Nanobody substitutions against a dienelactone hydrolase family protein

This site on a dienelactone hydrolase family protein poses a problem of mixed chemistry. A strand offers backbone groups for hydrogen bonding alongside bulky hydrophobic side chains, while the neighbouring helices and loops carry charges of both signs. A binder has to cover the greasy patches without leaving buried polar groups unpaired.

Target sequence: MAADLPERLVYAGFSLGAVPAQKLAQTRPGAAGARRYYSCVPLEAFGGVWPEGVPVQIHAMDTDPCFVGEGDVDAAREVAAHAEDAELFLYPGDQHYFADSTLPSYRPEAAALLRARTLEFLATV

Starting nanobody: QVQLVESGGGLVQVGGSLRLSCVVSGSVNPLYPAGWYRQAPGKRREMVADIQYNGSPYYAGSVKGRFTISRDNAKKTSYLQMNNVKPEDTGVYYCRLKDVRRYWGQGTQVTVSS

Computed backbone of the complex, before any changes:
């Protein structure tokens, strides 16, 4: 179990890795924040409640078929409505993994904005 | 330096309508999402609606079907149309913008009277 991890962590997940990161952010006390890249699962998967005072950001391209076609956008909207300090950031395009500079999906302008938002988030938690 | 200026608040009767505006001044990334939040006395600030750069909106359940968010990207302005208002809609309404940094407006009071 995650009980051995330090408290006050930021839980981040990329694509399928977002599932365990969301579980930890929703269920483990003392989370400093959560970051979701390219994916999100419904709140009901882990108790239906977003913890008070835990900021969260979700990042995906607005026509990414993995994000839009698989229902992740609806889940992201639910998290953003439920959590007090939540943001869904959509970027123009259809690429999954748009911020990975080692892949053909890489989109440098969107990646730069995602990176700037990530650094600002981490500086403030 | 980015400023957000809300306007359009005031007194409105139950069942009435009101339109709030938020004008952004300064340099912001044009992909910014915009949002409206509200805070009633003694309560936490809650999200009312947000809207993505492409016009895609989202609403809190308590206002869905009654409120409409929109934006004019050329004017860097977002709007919250409040219809069929209820006493629980009373509060200070804040616009929020998230560029790289998070920005809040000063707030505009909405008071729903019977």
């Amino acid at each position: 179990m995650a009980a051995d991890l330090p408290e006050r962590l930021v839980y981040a997940g990329f694509s399928l890795g977002a599932v365990p990161a969301q579980k930890l952010a929703q269920t483990r006390p003392g989370a400093a924040g959560a970051r979701r890249y390219y994916s999100c699962v419904p709140l009901e998967a882990f108790g239906g409640v977003w913890p008070e005072g835990v900021p969260v950001q979700i990042h995906a391209m607005d026509t990414d078929p993995c994000f839009v076609g698989e229902g992740d956008v609806d889940a992201a909207r639910e998290v953003a409505a439920h959590a007090e300090d939540a943001e869904l950031f959509l970027y123009p395009g259809d690429q999954h993994y748009f911020a990975d500079s080692t892949l053909p999906s890489y989109r440098p302008e969107a990646a730069a904005l995602l990176r700037a938002r990530t650094l600002e988030f981490l500086a403030t938690v | 330096q980015v400023q957000l200026v809300e306007s359009g608040g005031g007194l409105v009767q139950v069942g009435g309508s009101l339109r709030l505006s938020c004008v952004v001044s300064g340099s912001v990334n044009p992909l910014y999402p915009a949002g409206w939040y509200r805070q009633a006395p003694g309560k936490r600030r809650e999200m009312v609606a947000d809207i993505q750069y492409n016009g895609s909106p989202y609403y809190a359940g308590s206002v869905k079907g009654r409120f409409t968010i929109s934006r004019d990207n050329a004017k860097k302005t977002s709007y919250l149309q409040m219809n069929n208002v209820k006493p629980e809609d009373t509060g200070v309404y804040y616009c929020r913008l998230k560029d790289v940094r998070r920005y809040w407006g000063q707030g505009t009071q909405v008071t729903v009277s019977s």

All structures and effects here are computed, and none is confirmed by experiment. Numbering runs sequentially along each chain rather than following an antibody scheme. Each round makes substitutions in the nanobody and compares the result with the parent, the best design up to that point.

Round 1. There is reason to expect that Tyr53Lys makes binding much weaker. In the parent, this CDR2 tyrosine hydrogen-bonds to target Asp62 and rests against Leu90, Tyr91 and Pro92. The variant has no reliable docked position. Lysine could in principle pair with the aspartate, but a flexible, charged chain is probably a poor replacement for a ring on that hydrophobic surface.

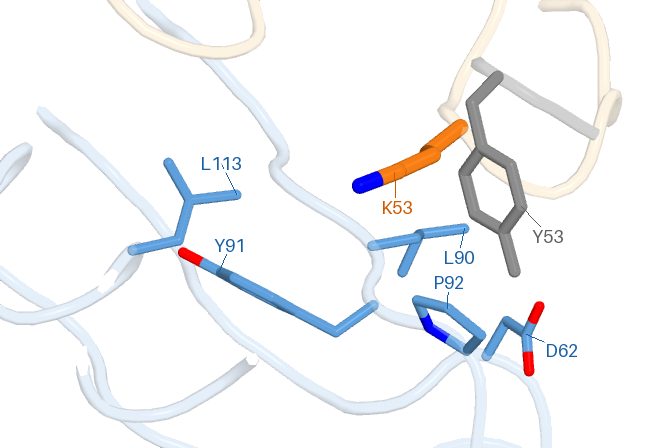
Tyr53Lys on the parent's pose near target Asp62, Leu90, Tyr91 and Pro92, with the old side chain gray, the new one orange and target residues blue. These views use one predicted model apiece and draw its polar contacts as dashes; only those that persist from model to model count as bonds in the text.

Round 2. In the Gln52Ala variant, predicted recognition of the target is far poorer than in the parent. Gln52 in CDR2 hydrogen-bonds to the backbone of target Leu88 and Leu90 and touches the Leu90 side chain. Alanine cannot supply those bonds, which may be why no convincing complex emerges.

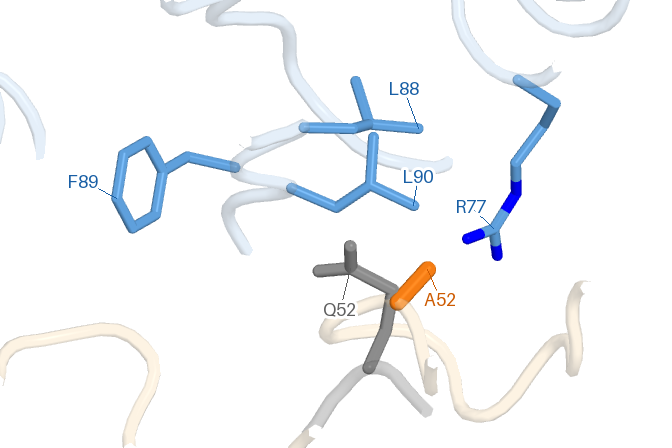
Gln52Ala on the parent's pose, beside target Leu88, Phe89 and Leu90.

Round 3. The binder bearing Arg101His + Arg102Asn is predicted to engage the target about as tightly as the parent does. In CDR3, His101 keeps the arginine's contact with target Glu120 and adds a hydrogen bond to it. Asn102 gives up a salt bridge to target Asp85 and finds no steady partner. The changes may cancel, or both may matter little. The parent stays.

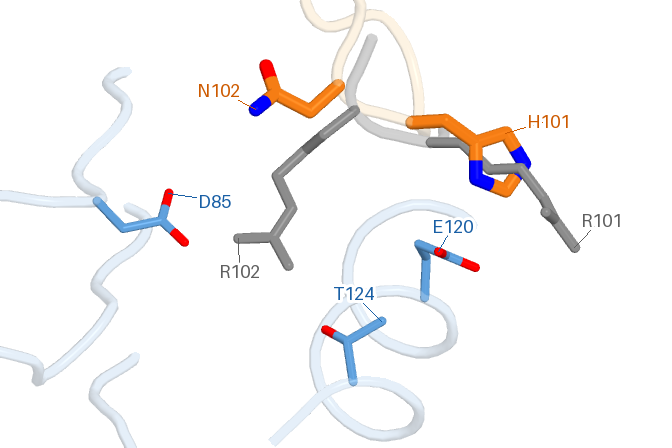
Arg101His + Arg102Asn with target Asp85, Glu120 and Thr124.

Round 4. Val100Trp + Arg102Asn is worth a look, because it sharply impairs predicted binding. The parent's Val100 in CDR3 sits against target Ala116 on a helix, and Arg102 pairs with Asp85; the variant cannot be placed with confidence. Asn102 is tolerated in round 3, so suspicion falls on an indole too large for the valine's space, although Trp100 is not tested alone.

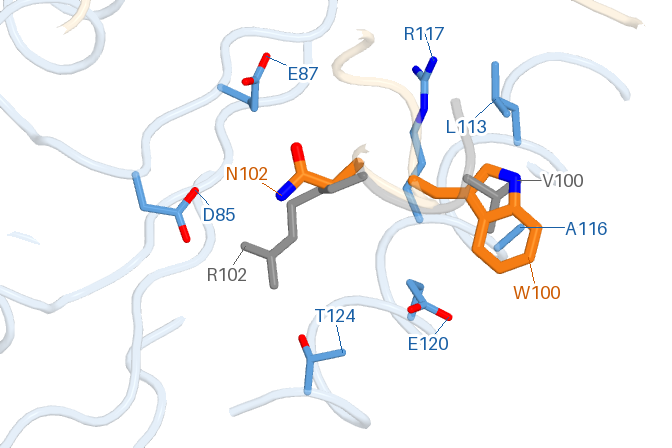
Val100Trp + Arg102Asn on the parent's pose, near target Asp85, Ala116, Arg117 and Glu120.

Round 5. My read on Tyr58Lys is a large predicted loss in affinity. The CDR2 tyrosine lies against target Arg77 and Ala81 on another helix, and the lysine variant yields no dependable pose. Losing the ring while bringing a positive charge close to Arg77 is a plausible cause.

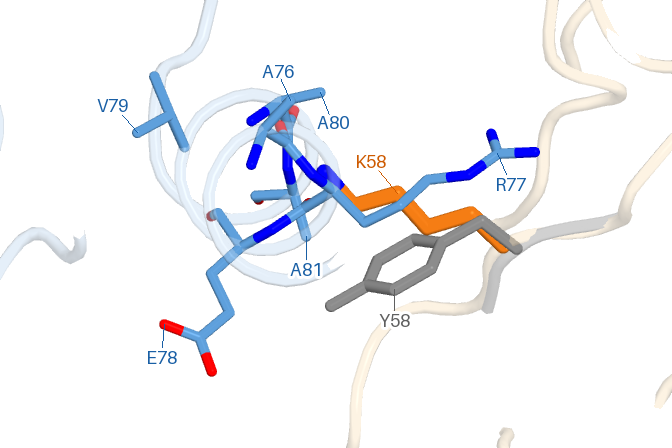
Tyr58Lys on the parent's pose, beside target Arg77, Ala80 and Ala81.

Round 6. Asn54Tyr can be expected to make binding much weaker. Asn54 in CDR2 hydrogen-bonds to target Asp62, the same loop residue that binder Tyr53 engages. With tyrosine here, the docking becomes uncertain. I suspect the ring is too bulky to put its hydroxyl where the short amide sits.

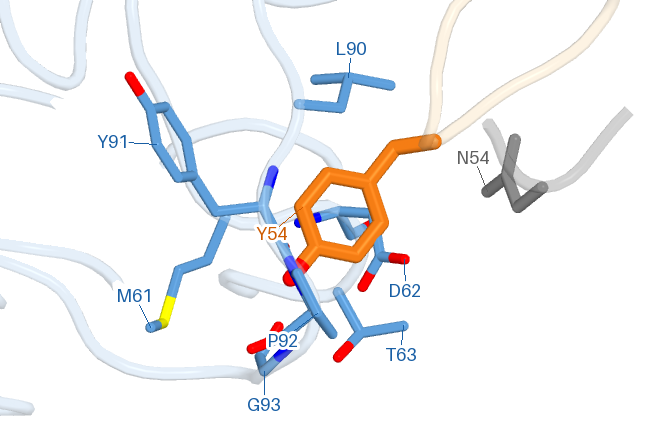
Asn54Tyr on the parent's pose, near target Asp62, Tyr91 and Pro92.

Round 7. In the Asn29His variant, predicted recognition improves over the parent. Both the old and new CDR1 side chains touch target Leu113, and the imidazole may cover the leucine better than a small amide does. Elsewhere, binder Val100 gains contact with target Arg117, while binder Arg96 loses its salt bridge to Asp85. This variant becomes the parent.

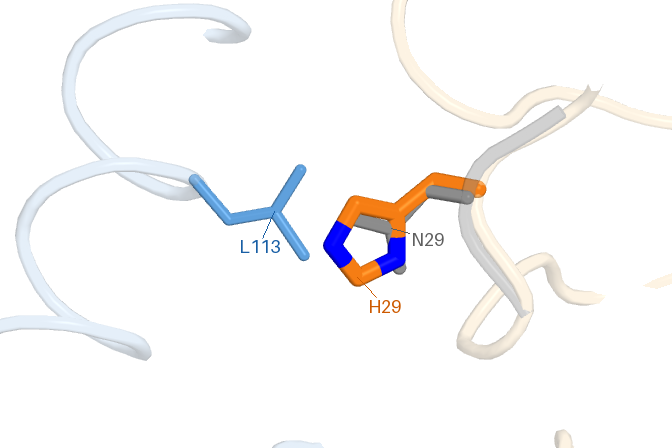
Asn29His beside target Leu113.

Round 8. The binder bearing Asp50Asn + Asn54Thr is predicted to engage the target far less tightly than the parent does, and it has no trustworthy pose. Neutralising CDR2 Asp50 removes the charge behind its salt bridge to target Arg77. Threonine at 54 is shorter than asparagine and may fail to reach target Asp62. Either substitution, or both, could be responsible.

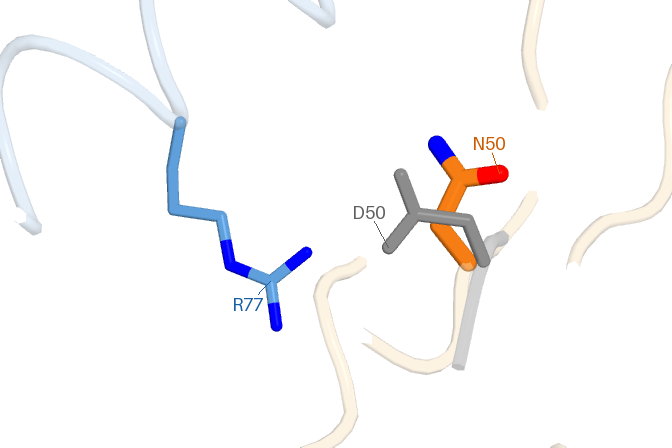
Asp50Asn on the parent's pose, beside target Arg77.

Round 9. Tyr58Asn is worth noting, because it severely impairs predicted binding. The parent's ring covers target Arg77 and Ala81, whereas the asparagine variant finds no secure placement. Since a neutral replacement fares as poorly as lysine, charge alone cannot explain the sensitivity. In this background, the ring's packing seems to matter.

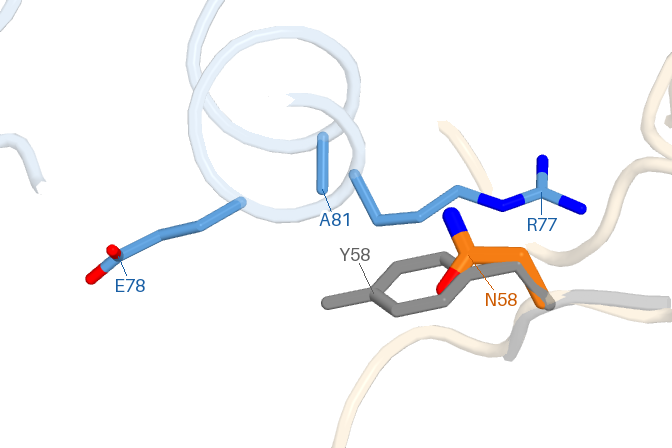
Tyr58Asn on the parent's pose, near target Arg77, Glu78 and Ala81.

Round 10. I read Tyr32Gln as a probable loss in computed affinity. Old and new residues at this CDR1 position only graze target Arg117. The visible losses lie elsewhere: binder Arg45 drops its salt bridge to target Glu84, binder Arg96 its hydrogen bond to the Glu84 backbone, and binder Ser56 its backbone hydrogen bond to Arg77. The tyrosine may act indirectly by supporting loop shape.

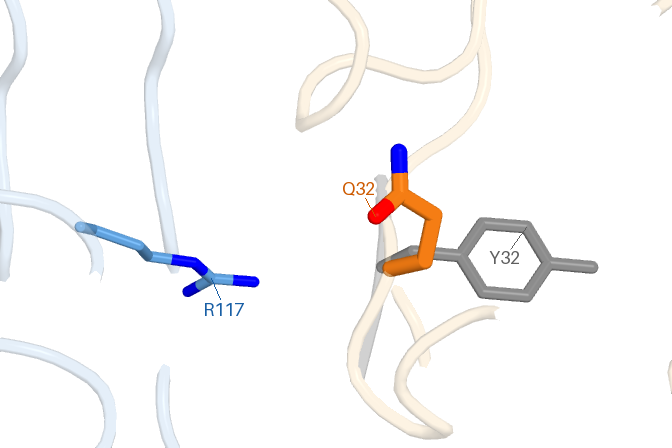
Tyr32Gln near target Arg117.

Round 11. There is reason to expect that Tyr32Arg makes binding weaker. Like tyrosine, arginine hardly reaches target Arg117. Binder Arg96 regains its salt bridge to target Asp85 but loses its bond to the Glu84 backbone. These contacts do not explain the decline well, though a structural role for the ring would fit both replacements.

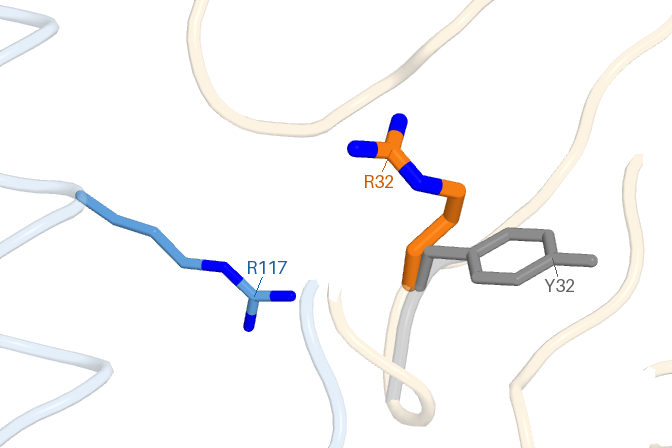
Tyr32Arg near target Arg117.

Round 12. In the Pro33Thr + Tyr58Asn variant, predicted recognition is better than in the parent. Thr33 in CDR1 keeps proline's contact with target Phe89. Asn58 leaves target Ala81 but still touches Arg77 and now hydrogen-bonds to its backbone. Binder Lys98 gains a salt bridge to target Glu87, while the Arg45 and Asp50 salt bridges and the Ser56 backbone bond disappear from the binder's contacts. Tyr58Asn alone does very poorly in this same parent, so its effect depends on position 33. Perhaps removing proline lets the nanobody settle where the amide can pair, but Thr33 alone is untested. Both substitutions carry forward.

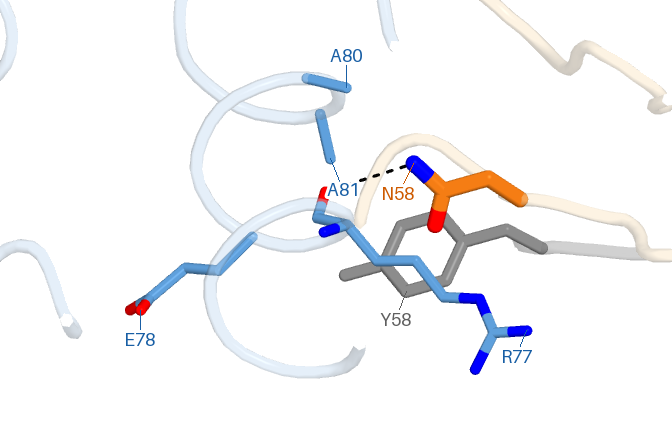
Tyr58Asn with target Arg77, Ala80 and Ala81.

Round 13. The binder bearing Gln52Asn + Lys98Asn is expected to hold the target about as tightly as the parent does. Asn52 preserves the hydrogen bonds to the target Leu88 and Leu90 backbone, along with the Leu90 packing. Asn98 in CDR3 still touches target Glu87 and Phe89 but lacks the lysine's salt bridge to Glu87 and its backbone bond to Arg117. Binder Arg96 now pairs with Glu87, which may compensate. The parent is retained.

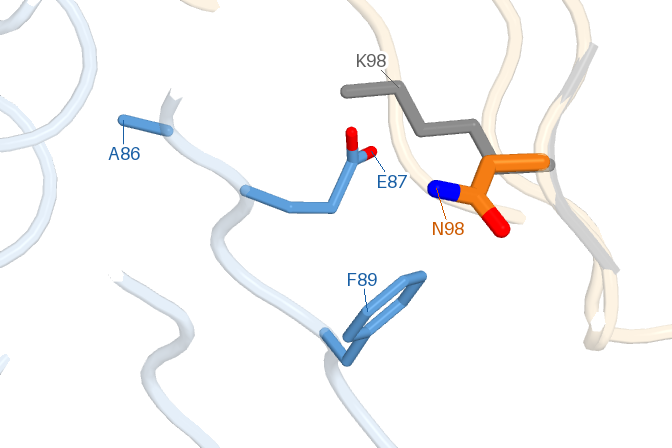
Lys98Asn beside target Ala86, Glu87 and Phe89.

Round 14. Ser56Ile merits a look, because it impairs predicted binding. The CDR2 serine hydrogen-bonds to target Arg77, while isoleucine only brushes Arg77 and Leu90. The substitution appears to give up a polar interaction for very little packing.

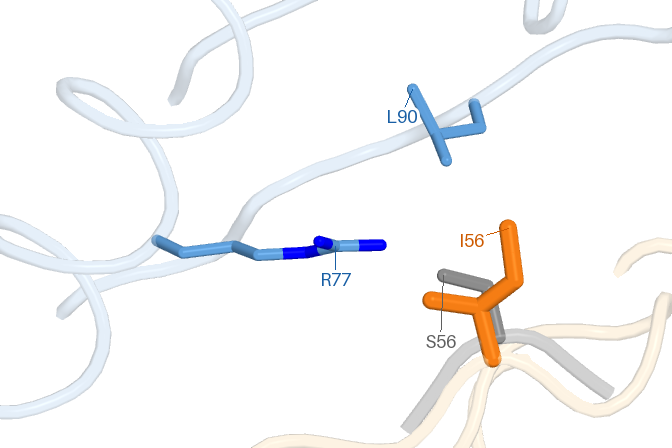
Ser56Ile near target Arg77 and Leu90.

Round 15. My read on Ser56Trp is a likely loss in modelled affinity. Tryptophan lies against target Asp62 and Leu90 but forfeits the hydrogen bond to Arg77. In CDR3, Lys98 and Arg102 lose their salt bridges to target Glu87, while Arg96 gains one and Val100 reaches target Arg117 and Glu120. As with isoleucine, extra bulk does not seem to repay the missing serine bond.

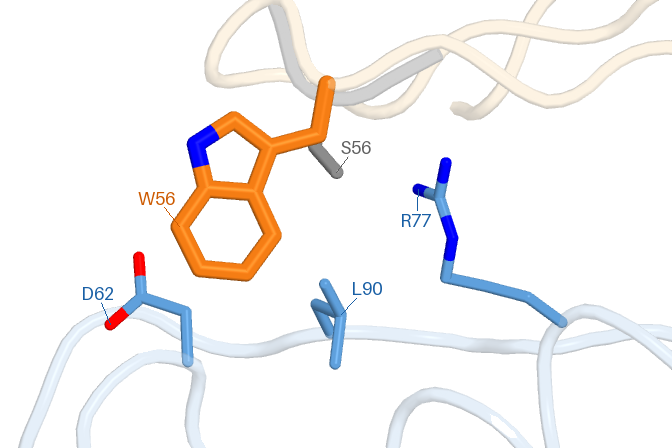
Ser56Trp with target Asp62, Arg77 and Leu90.

Round 16. Gln52Leu can be expected to weaken binding. Leucine contacts target Leu88 and Leu90, but its side chain cannot hydrogen-bond to their backbone. Binder Thr33 also leaves target Phe89, and binder Asn54 loses its bond to Asp62. The amide may therefore help position neighbouring residues, something hydrophobic contact alone does not achieve.

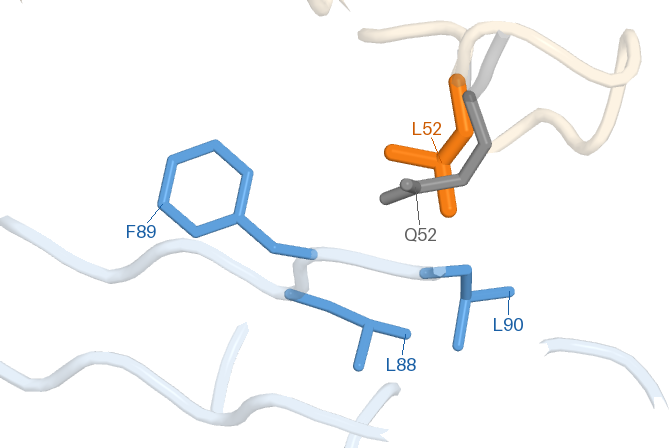
Gln52Leu beside target Leu88, Phe89 and Leu90.

Round 17. In the Leu31Thr + Asn54Gly variant, predicted recognition is far poorer than in the parent, and no credible complex forms in the model. Leu31 in CDR1 nestles against target Pro92 and Leu113, and its backbone hydrogen-bonds to Arg117. Threonine offers less hydrophobic surface, while glycine removes the side chain that binds target Asp62. Their contributions cannot be separated.

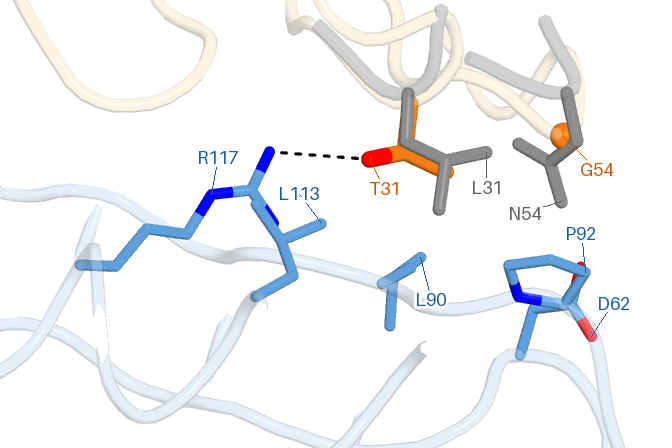
Leu31Thr + Asn54Gly on the parent's pose, near target Asp62, Pro92, Leu113 and Arg117.

Round 18. The binder bearing Gln52Thr is predicted to engage the target less tightly than the parent does. Threonine touches target Leu90 but makes none of the glutamine's backbone bonds. As with leucine, binder Thr33 and Asn54 lose their partners. Binder Arg96 replaces Lys98 in pairing with target Glu87, and binder Val100 adds contacts. Polarity alone seems insufficient at 52, since only the amides tested bond to the strand.

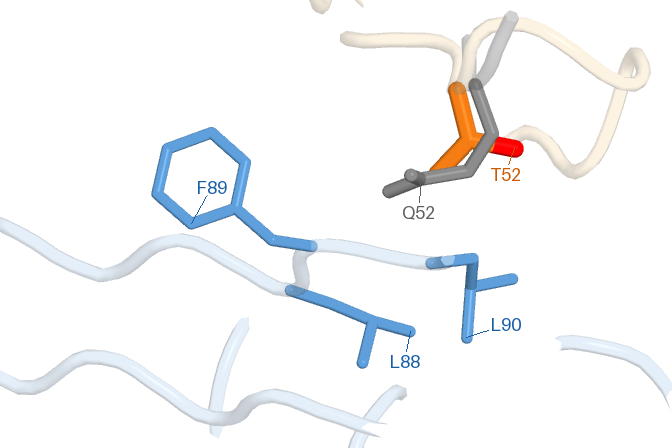
Gln52Thr beside target Leu88, Phe89 and Leu90.

The best design overall comes from round 12 and carries Asn29His + Pro33Thr + Tyr58Asn. Its predicted binding is far better than that of the starting nanobody, and its modelled interface is moderately confident.

Final nanobody: QVQLVESGGGLVQVGGSLRLSCVVSGSVHPLYTAGWYRQAPGKRREMVADIQYNGSPNYAGSVKGRFTISRDNAKKTSYLQMNNVKPEDTGVYYCRLKDVRRYWGQGTQVTVSS

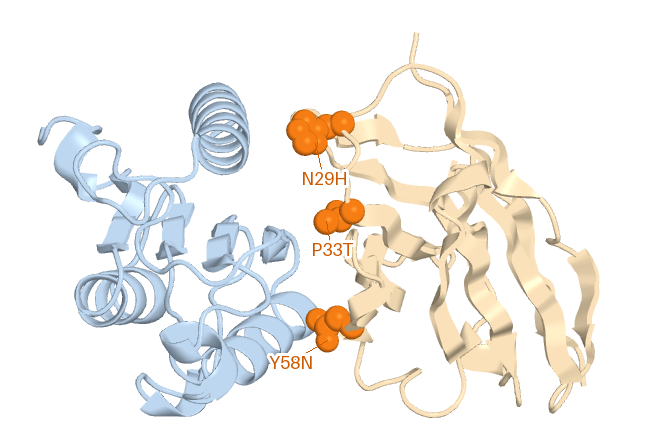
The final complex, with the target pale blue, the binder pale orange and side chains that differ from the start as orange spheres.

Against this target, the predictions favor a CDR2 with precisely placed polar groups. Binder position 52 needs an amide for the backbone of target Leu88 and Leu90: glutamine, or asparagine as tested alongside Asn98. Tyr53 supplies a ring for target Leu90, Tyr91 and Pro92, and it shares Asp62 with binder Asn54. A small hydroxyl at binder 56 suits target Arg77, as does asparagine at 58 when threonine occupies 33.

Around that core, the predictions favor binder His29 and Leu31 over target Leu113, a compact Val100 against target Ala116, and a basic CDR3 residue near target Glu87, though the residue that provides it can vary. They argue against lysine at binder 53 or 58, non-amide residues at 52, large hydrophobes at 56, and glutamine or arginine in place of Tyr32. Every variant that changes Asn54 does very poorly, although only the tyrosine replacement is tested alone. Positions 33 and 58 are best judged together.